A minibinder against a Microbacteriaceae thioredoxin-family protein

Our target is a protein from Microbacteriaceae, classed among the thiol-disulfide isomerases and thioredoxins. Here is its sequence, which may be one domain of the full protein: MTTLTLIGKPDCHLCEVAEQIVETVVSELPAEVADRVTIDHASIAEDAALYEKWWEKIPVILVDGELHAHWRVSADRLRATLLAADTEGASA

We begin with this 63-residue minibinder: PSPRIMRMMRELAAMHAEFERMLAAGPGDPTSESELSPEARALVQRMRVANRELMEEIAKANQ

Modelled complex:
């Protein structure tokens, strides 16, 4: 089980781009890997603690709670990270 | 919110939009400020100042 967390806000073009990239990458993963990915969304507009921590870095992508990327996300790098995270979980 | 706070919020939003345009023109996946162009780094500094001023103004209004 791998959790992707996307932190953004309303009316954020880069947030929309990042979400599209995330959706595309997950859709291209092997089905069994994709089935173990959970995507969570959060908004700095709805949470003052998130605003304080992340306001200048949105969109933020966390993988299992750790910062993967902010501002822009690379499809190739995200794919490699999700495959590696799934492999580490399987080999434990 | 006061007219001053509303104006400050609009100005910060405009800076975020400009920053988005700079990132759209740039390559890669910057994960730190050191990977930004000089122009983008300068804008981030301006955004930090504007955000601090906005938070201070909101705090004053809540007194």
């Amino acid at each position: 089980m791998t959790t992707l967390t996307l932190i953004g806000k309303p009316d954020c073009h880069l947030c929309e781009v990042a979400e599209q990239i995330v959706e595309t990458v997950v859709s291209e993963l092997p089905a069994e890997v994709a089935d173990r990915v959970t995507i969570d969304h959060a908004s700095i507009a709805e949470d003052a603690a998130l605003y304080e921590k992340w306001w200048e870095k949105i969109p933020v992508i966390l993988v299992d709670g750790e910062l993967h990327a902010h501002w822009r996300v690379s499809a190739d790098r995200l794919r490699a990270t999700l495959l590696a995270a799934d492999t580490e979980g399987a080999s434990a | 919110p006061s007219p001053r706070i509303m104006r400050m919020m609009r100005e910060l939003a405009a800076m975020h939009a400009e920053f988005e345009r700079m990132l759209a023109a740039g390559p890669g996946d910057p994960t730190s400020e050191s990977e930004l162009s000089p122009e983008a780094r300068a804008l981030v500094q301006r955004m930090r100042v504007a955000n601090r001023e906005l938070m201070e103004e909101i705090a004053k209004a809540n007194q």

The site on the target includes H13, L14, V17, I21, Y51, W55 and E56 in helices, A69 and H70 in a strand, and K9, C12, W71, R72, V73 and S74 in loops. Every structure and binding outcome here comes from computation rather than experiment. Each candidate is made from the best design so far, which we call the reference, and is compared with it.

We start with N51M, in the binder's second helix. The starting design cannot be placed reliably on the target, so we have no contacts for N51. The candidate ranks lower. Its placement is also uncertain, which leaves us without a structural explanation.

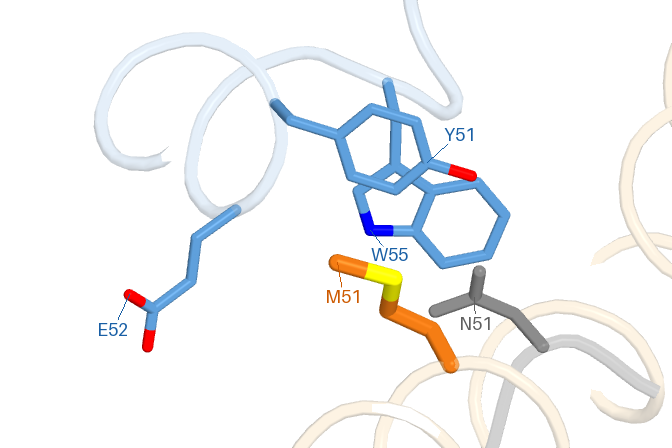
N51M near target Y51, E52 and W55, with the old side chain in gray, the new one in orange and target residues in blue. These views use one predicted model apiece and draw its polar contacts as dashes; some don't hold up in repeat predictions, and the text doesn't count them.

In the same helix comes V44L, again with no dependable contacts for the old residue. The predicted effect is large and positive, and this candidate becomes the reference. The binder now has a well-defined position, with L44 against target E56. Leucine reaches farther than valine, so it may fill space beside the glutamate's nonpolar stem.

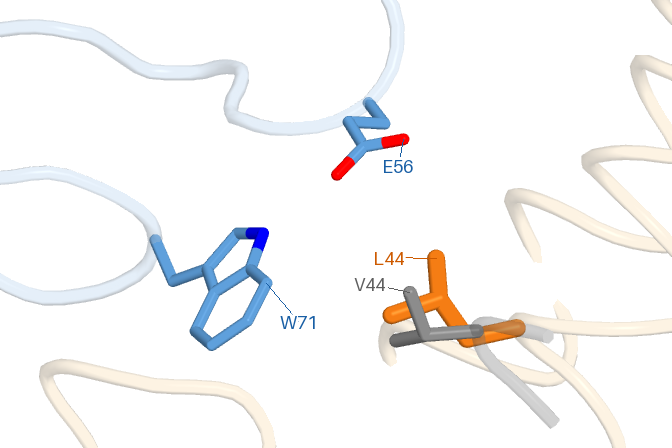
V44L, shown with target E56 and W71.

L44N exchanges that leucine, which rests against target E56, for a polar residue of similar size. The modelled interaction gets much weaker. The binder's placement becomes uncertain again, suggesting that this position needs nonpolar character as well as reach.

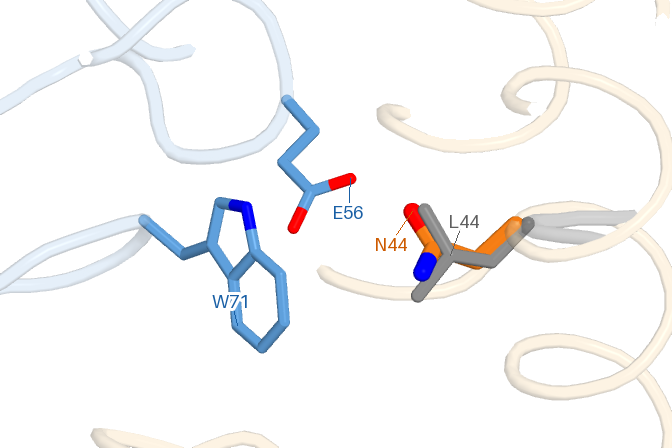
L44N, shown with target E56 and W71.

Over in the first helix, F19Y adds a hydroxyl to a ring that lies against target W71. This is predicted to destabilize the complex greatly. No reliable arrangement remains to inspect, but the hydroxyl may lack room, or may be buried without a hydrogen-bond partner.

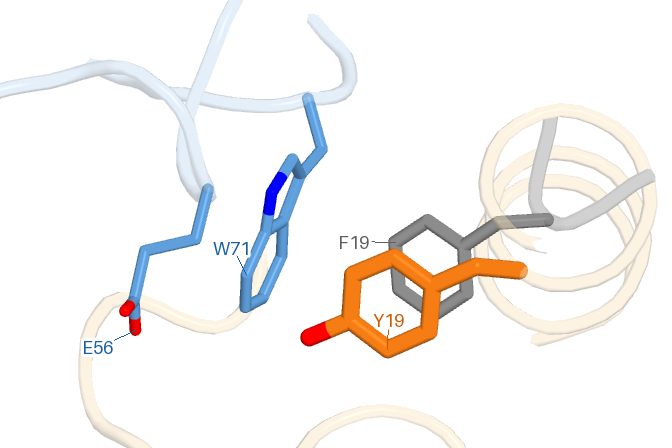
F19Y beside target E56 and W71.

Now consider R48Y, in the second helix. The binder's arginine lies along target W55 and forms a salt bridge with target E56. The candidate ranks lower. Tyrosine touches both residues and hydrogen-bonds to E56, but a neutral partner probably cannot make up for the lost charge pairing.

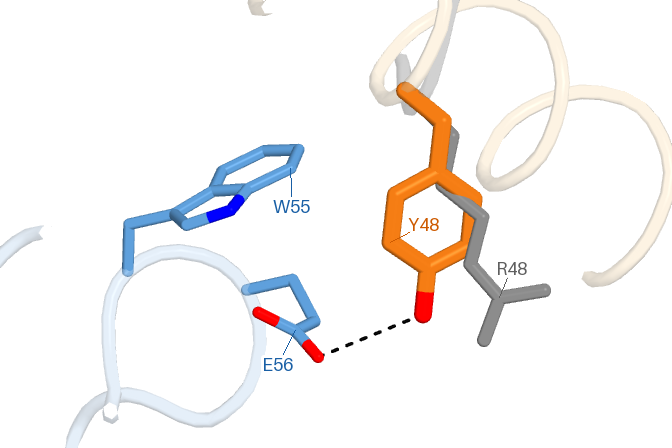
R48Y beside target W55 and E56.

Farther along that helix, L54V shortens a leucine that only grazes target Y51. The predicted effect is negative. Valine makes no consistent contact with the target, although a salt bridge appears elsewhere, between binder E20 and target K9. Valine suits helices less well than leucine, so the cost may lie partly within the binder.

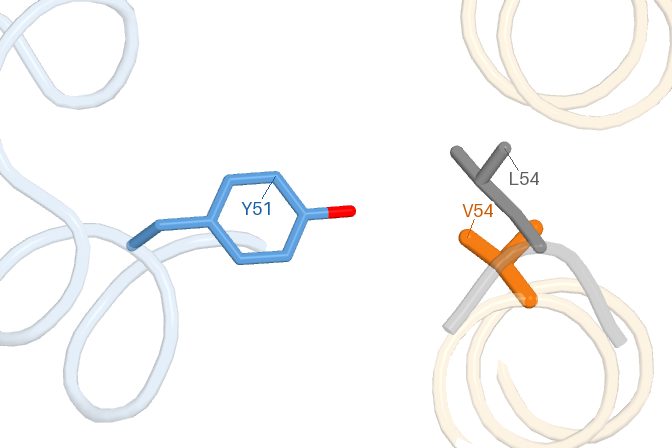
L54V with target Y51.

With N51I we return to binder N51, which in this reference hydrogen-bonds to target Y51 and sits against both that tyrosine and target W55. The candidate ranks far lower. It has no dependable placement on the target. Isoleucine's side chain cannot supply the hydrogen bond, and its branching near the backbone may fit poorly beside the rings.

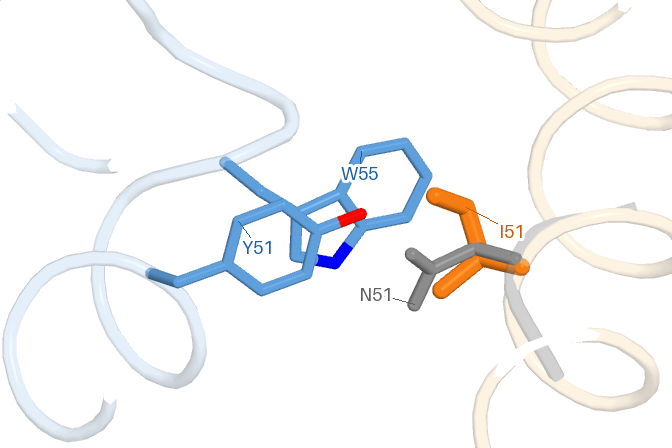
N51I laid onto the earlier design's pose, with target Y51 and W55.

In the binder's loop, L36F enlarges a leucine that touches target W71. The predicted effect is strongly negative. The complex loses its defined arrangement, perhaps because the space beside the tryptophan takes a leucine but not a rigid aromatic ring.

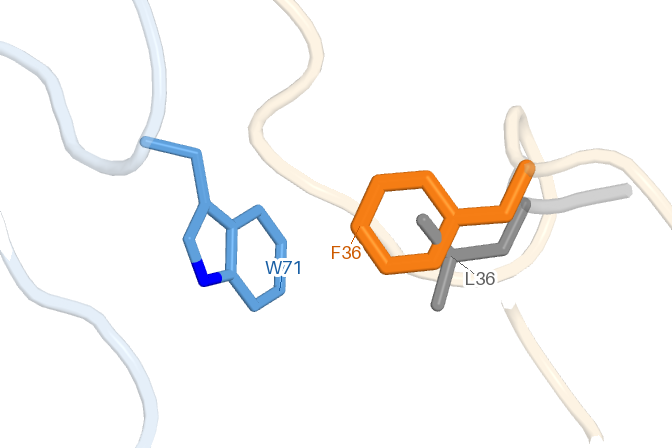
L36F next to target W71.

N51H offers histidine in place of the asparagine that hydrogen-bonds to target Y51 and touches target W55. The modelled interaction gets weaker. Histidine still meets both rings, but the hydrogen bond is gone, and binder M55 loses contact with target Y51. Those losses seem to outweigh two gains: a salt bridge from binder E20 to target K9, and contact between binder L44 and target W71.

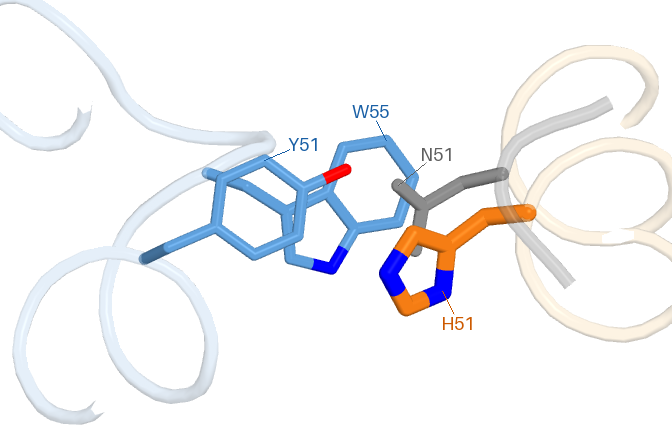
N51H next to target Y51 and W55.

E20K reverses a charge in the first helix. The binder's glutamate nestles against target C12 and L14 and hydrogen-bonds to the backbone of target H13 and L14. The mutation is predicted to destabilize the complex severely, and the binder can no longer be placed with confidence. Backbone NH groups near the start of a helix welcome a negatively charged acceptor, and lysine is probably a poor match for them.

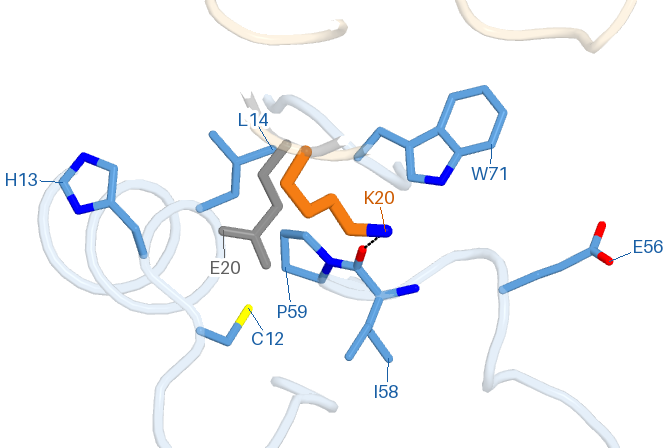
E20K among target residues including C12, H13, L14 and E56.

E20M replaces the same backbone-bonding glutamate with a neutral side chain of similar length. This candidate ranks lower. Methionine touches target L14 and I58, but the hydrogen bonds disappear. Taken together, the two substitutions suggest that nonpolar contact can preserve the arrangement here, while glutamate's polar tip adds something more.

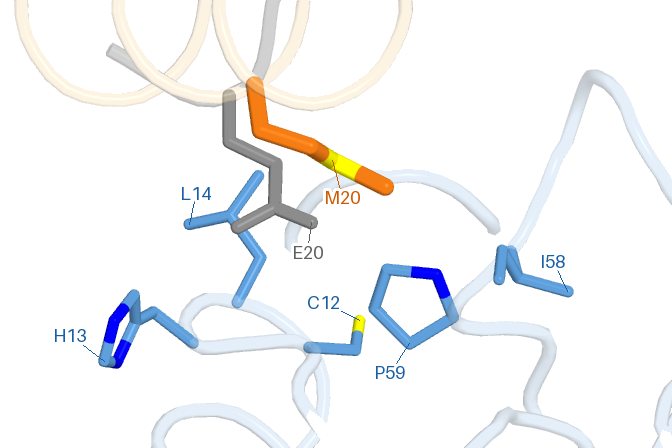
E20M among target C12, H13, L14, I58 and P59.

Back in the second helix, L44F puts a ring where leucine meets target E56. The ranking is essentially unchanged, so we keep leucine. Phenylalanine touches target W71 as well as E56, with no evident benefit. All four residues seen at this position fit a preference for a nonpolar side chain larger than valine.

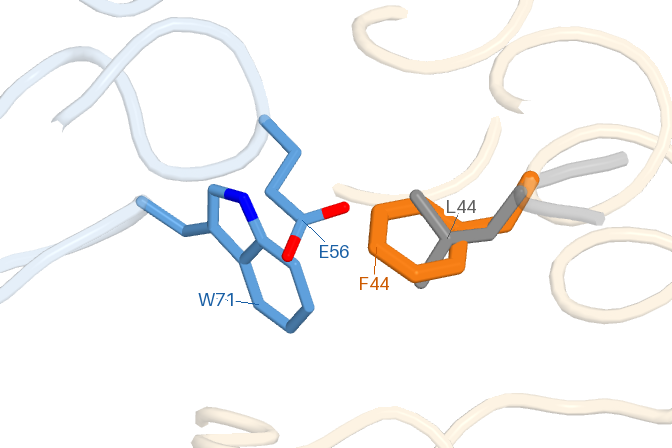
L44F, shown with target E56 and W71.

A24L lengthens a first-helix alanine that just brushes target R72. It is predicted to stabilize the complex, and the reference now carries V44L/A24L. The new leucine reaches target H13 and L14, while binder L44 gains contact with target W71. The likely benefit is that more nonpolar surface is covered, right beside the patch that binder E20 occupies.

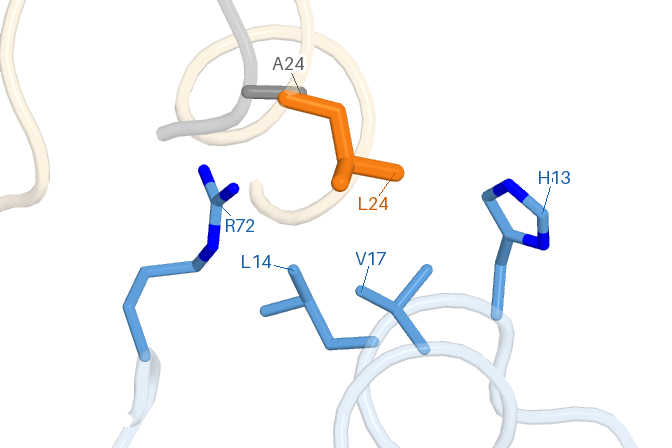
A24L with target H13, L14, V17 and R72.

In the loop, D29K replaces an aspartate that lies against target R72 and forms a salt bridge with it. The modelled interaction gets stronger, and we carry this mutation forward too. Lysine still touches R72, bringing two positive charges close, which by itself does not explain the gain. However, binder P30 now makes a backbone-to-backbone hydrogen bond with target R72, and binder T31 hydrogen-bonds to the backbone of target H70. The loop may settle in a way that more than repays the lost salt bridge.

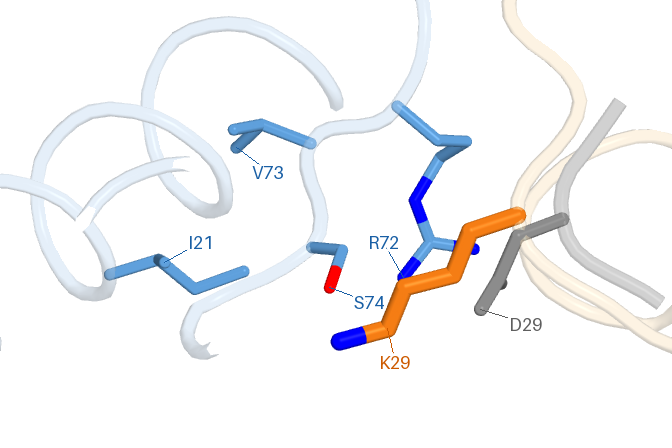
D29K with target I21, R72, V73 and S74.

On this reference we meet N51H again, with the asparagine still hydrogen-bonded to target Y51 and touching both it and target W55. The predicted effect is about neutral, and asparagine stays. This time histidine keeps the hydrogen bond along with both ring contacts. That fits the idea that the bond matters, and shows how one mutation can fare differently in different backgrounds.

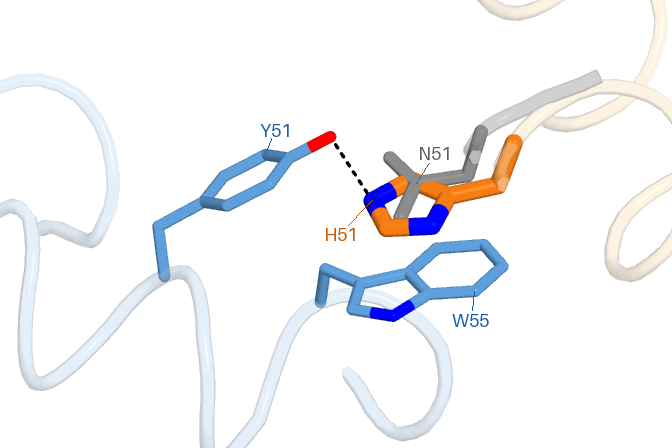
N51H, shown with target Y51 and W55.

L36Y places tyrosine where the loop's leucine leans on target W71. The candidate ranks far lower. As with phenylalanine, no reliable placement emerges, so the shared aromatic bulk is a likelier cause than the hydroxyl.

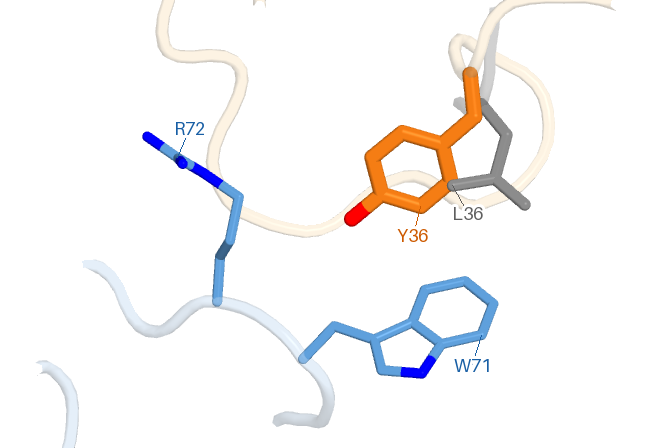
L36Y next to target W71 and R72.

P3E changes a proline at the start of the first helix that has no lasting contact with the target. The modelled interaction stays much the same, and the reference stands. Glutamate makes no lasting contact either, presumably because this position lies away from the interface.

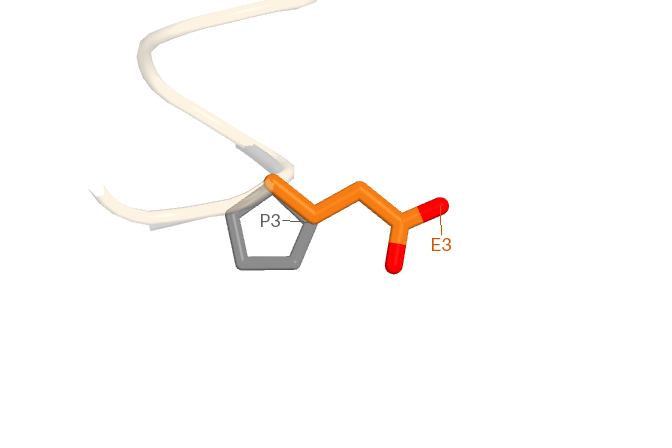
P3E, with no target residue close enough to be drawn.

The best design overall carries A24L/D29K/V44L, ranks far higher than the start and has a confidently predicted interface. Here is its sequence: PSPRIMRMMRELAAMHAEFERMLLAGPGKPTSESELSPEARALLQRMRVANRELMEEIAKANQ

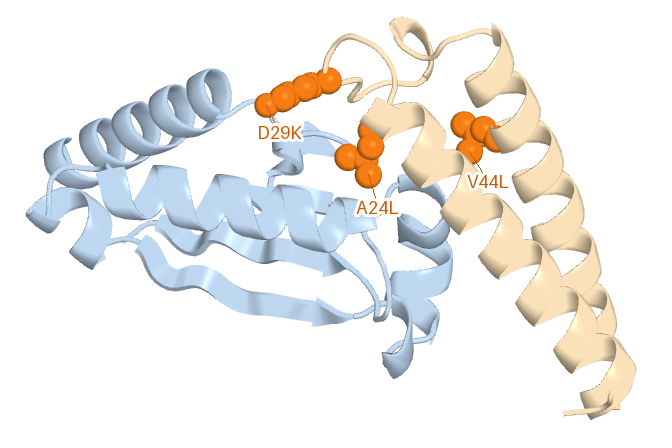
The whole final complex, with the target in pale blue, the binder in pale orange and side chains that differ from the start as orange spheres.

So what does this target want from a binder? Around target W71, the predictions favor a closely fitted nonpolar group, made of binder F19, L23, L36 and L44. Position 44, which also meets target E56, does about equally well with leucine or phenylalanine, and far worse with valine or asparagine. The predictions argue against tyrosine at binder position 19, and against either phenylalanine or tyrosine at 36.

Along target Y51, W55 and E56, they favor binder R48 for its salt bridge and a hydrogen-bonding residue at binder position 51, where asparagine is more dependable than histidine, and methionine and isoleucine are best avoided. Leucine is preferred to valine at binder position 54. Binder H16, M47 and M55 also touch this patch, although they, like L23, go untested.

At target C12, H13 and L14, the predictions favor binder E20 as a hydrogen-bond acceptor, over methionine and especially lysine, with leucine at 24 covering the neighboring surface out to target V17. And beside target H70 and R72, they favor lysine over aspartate at binder position 29, in a loop whose hydrogen bonds to the target's backbone appear to count for more than a matching charge.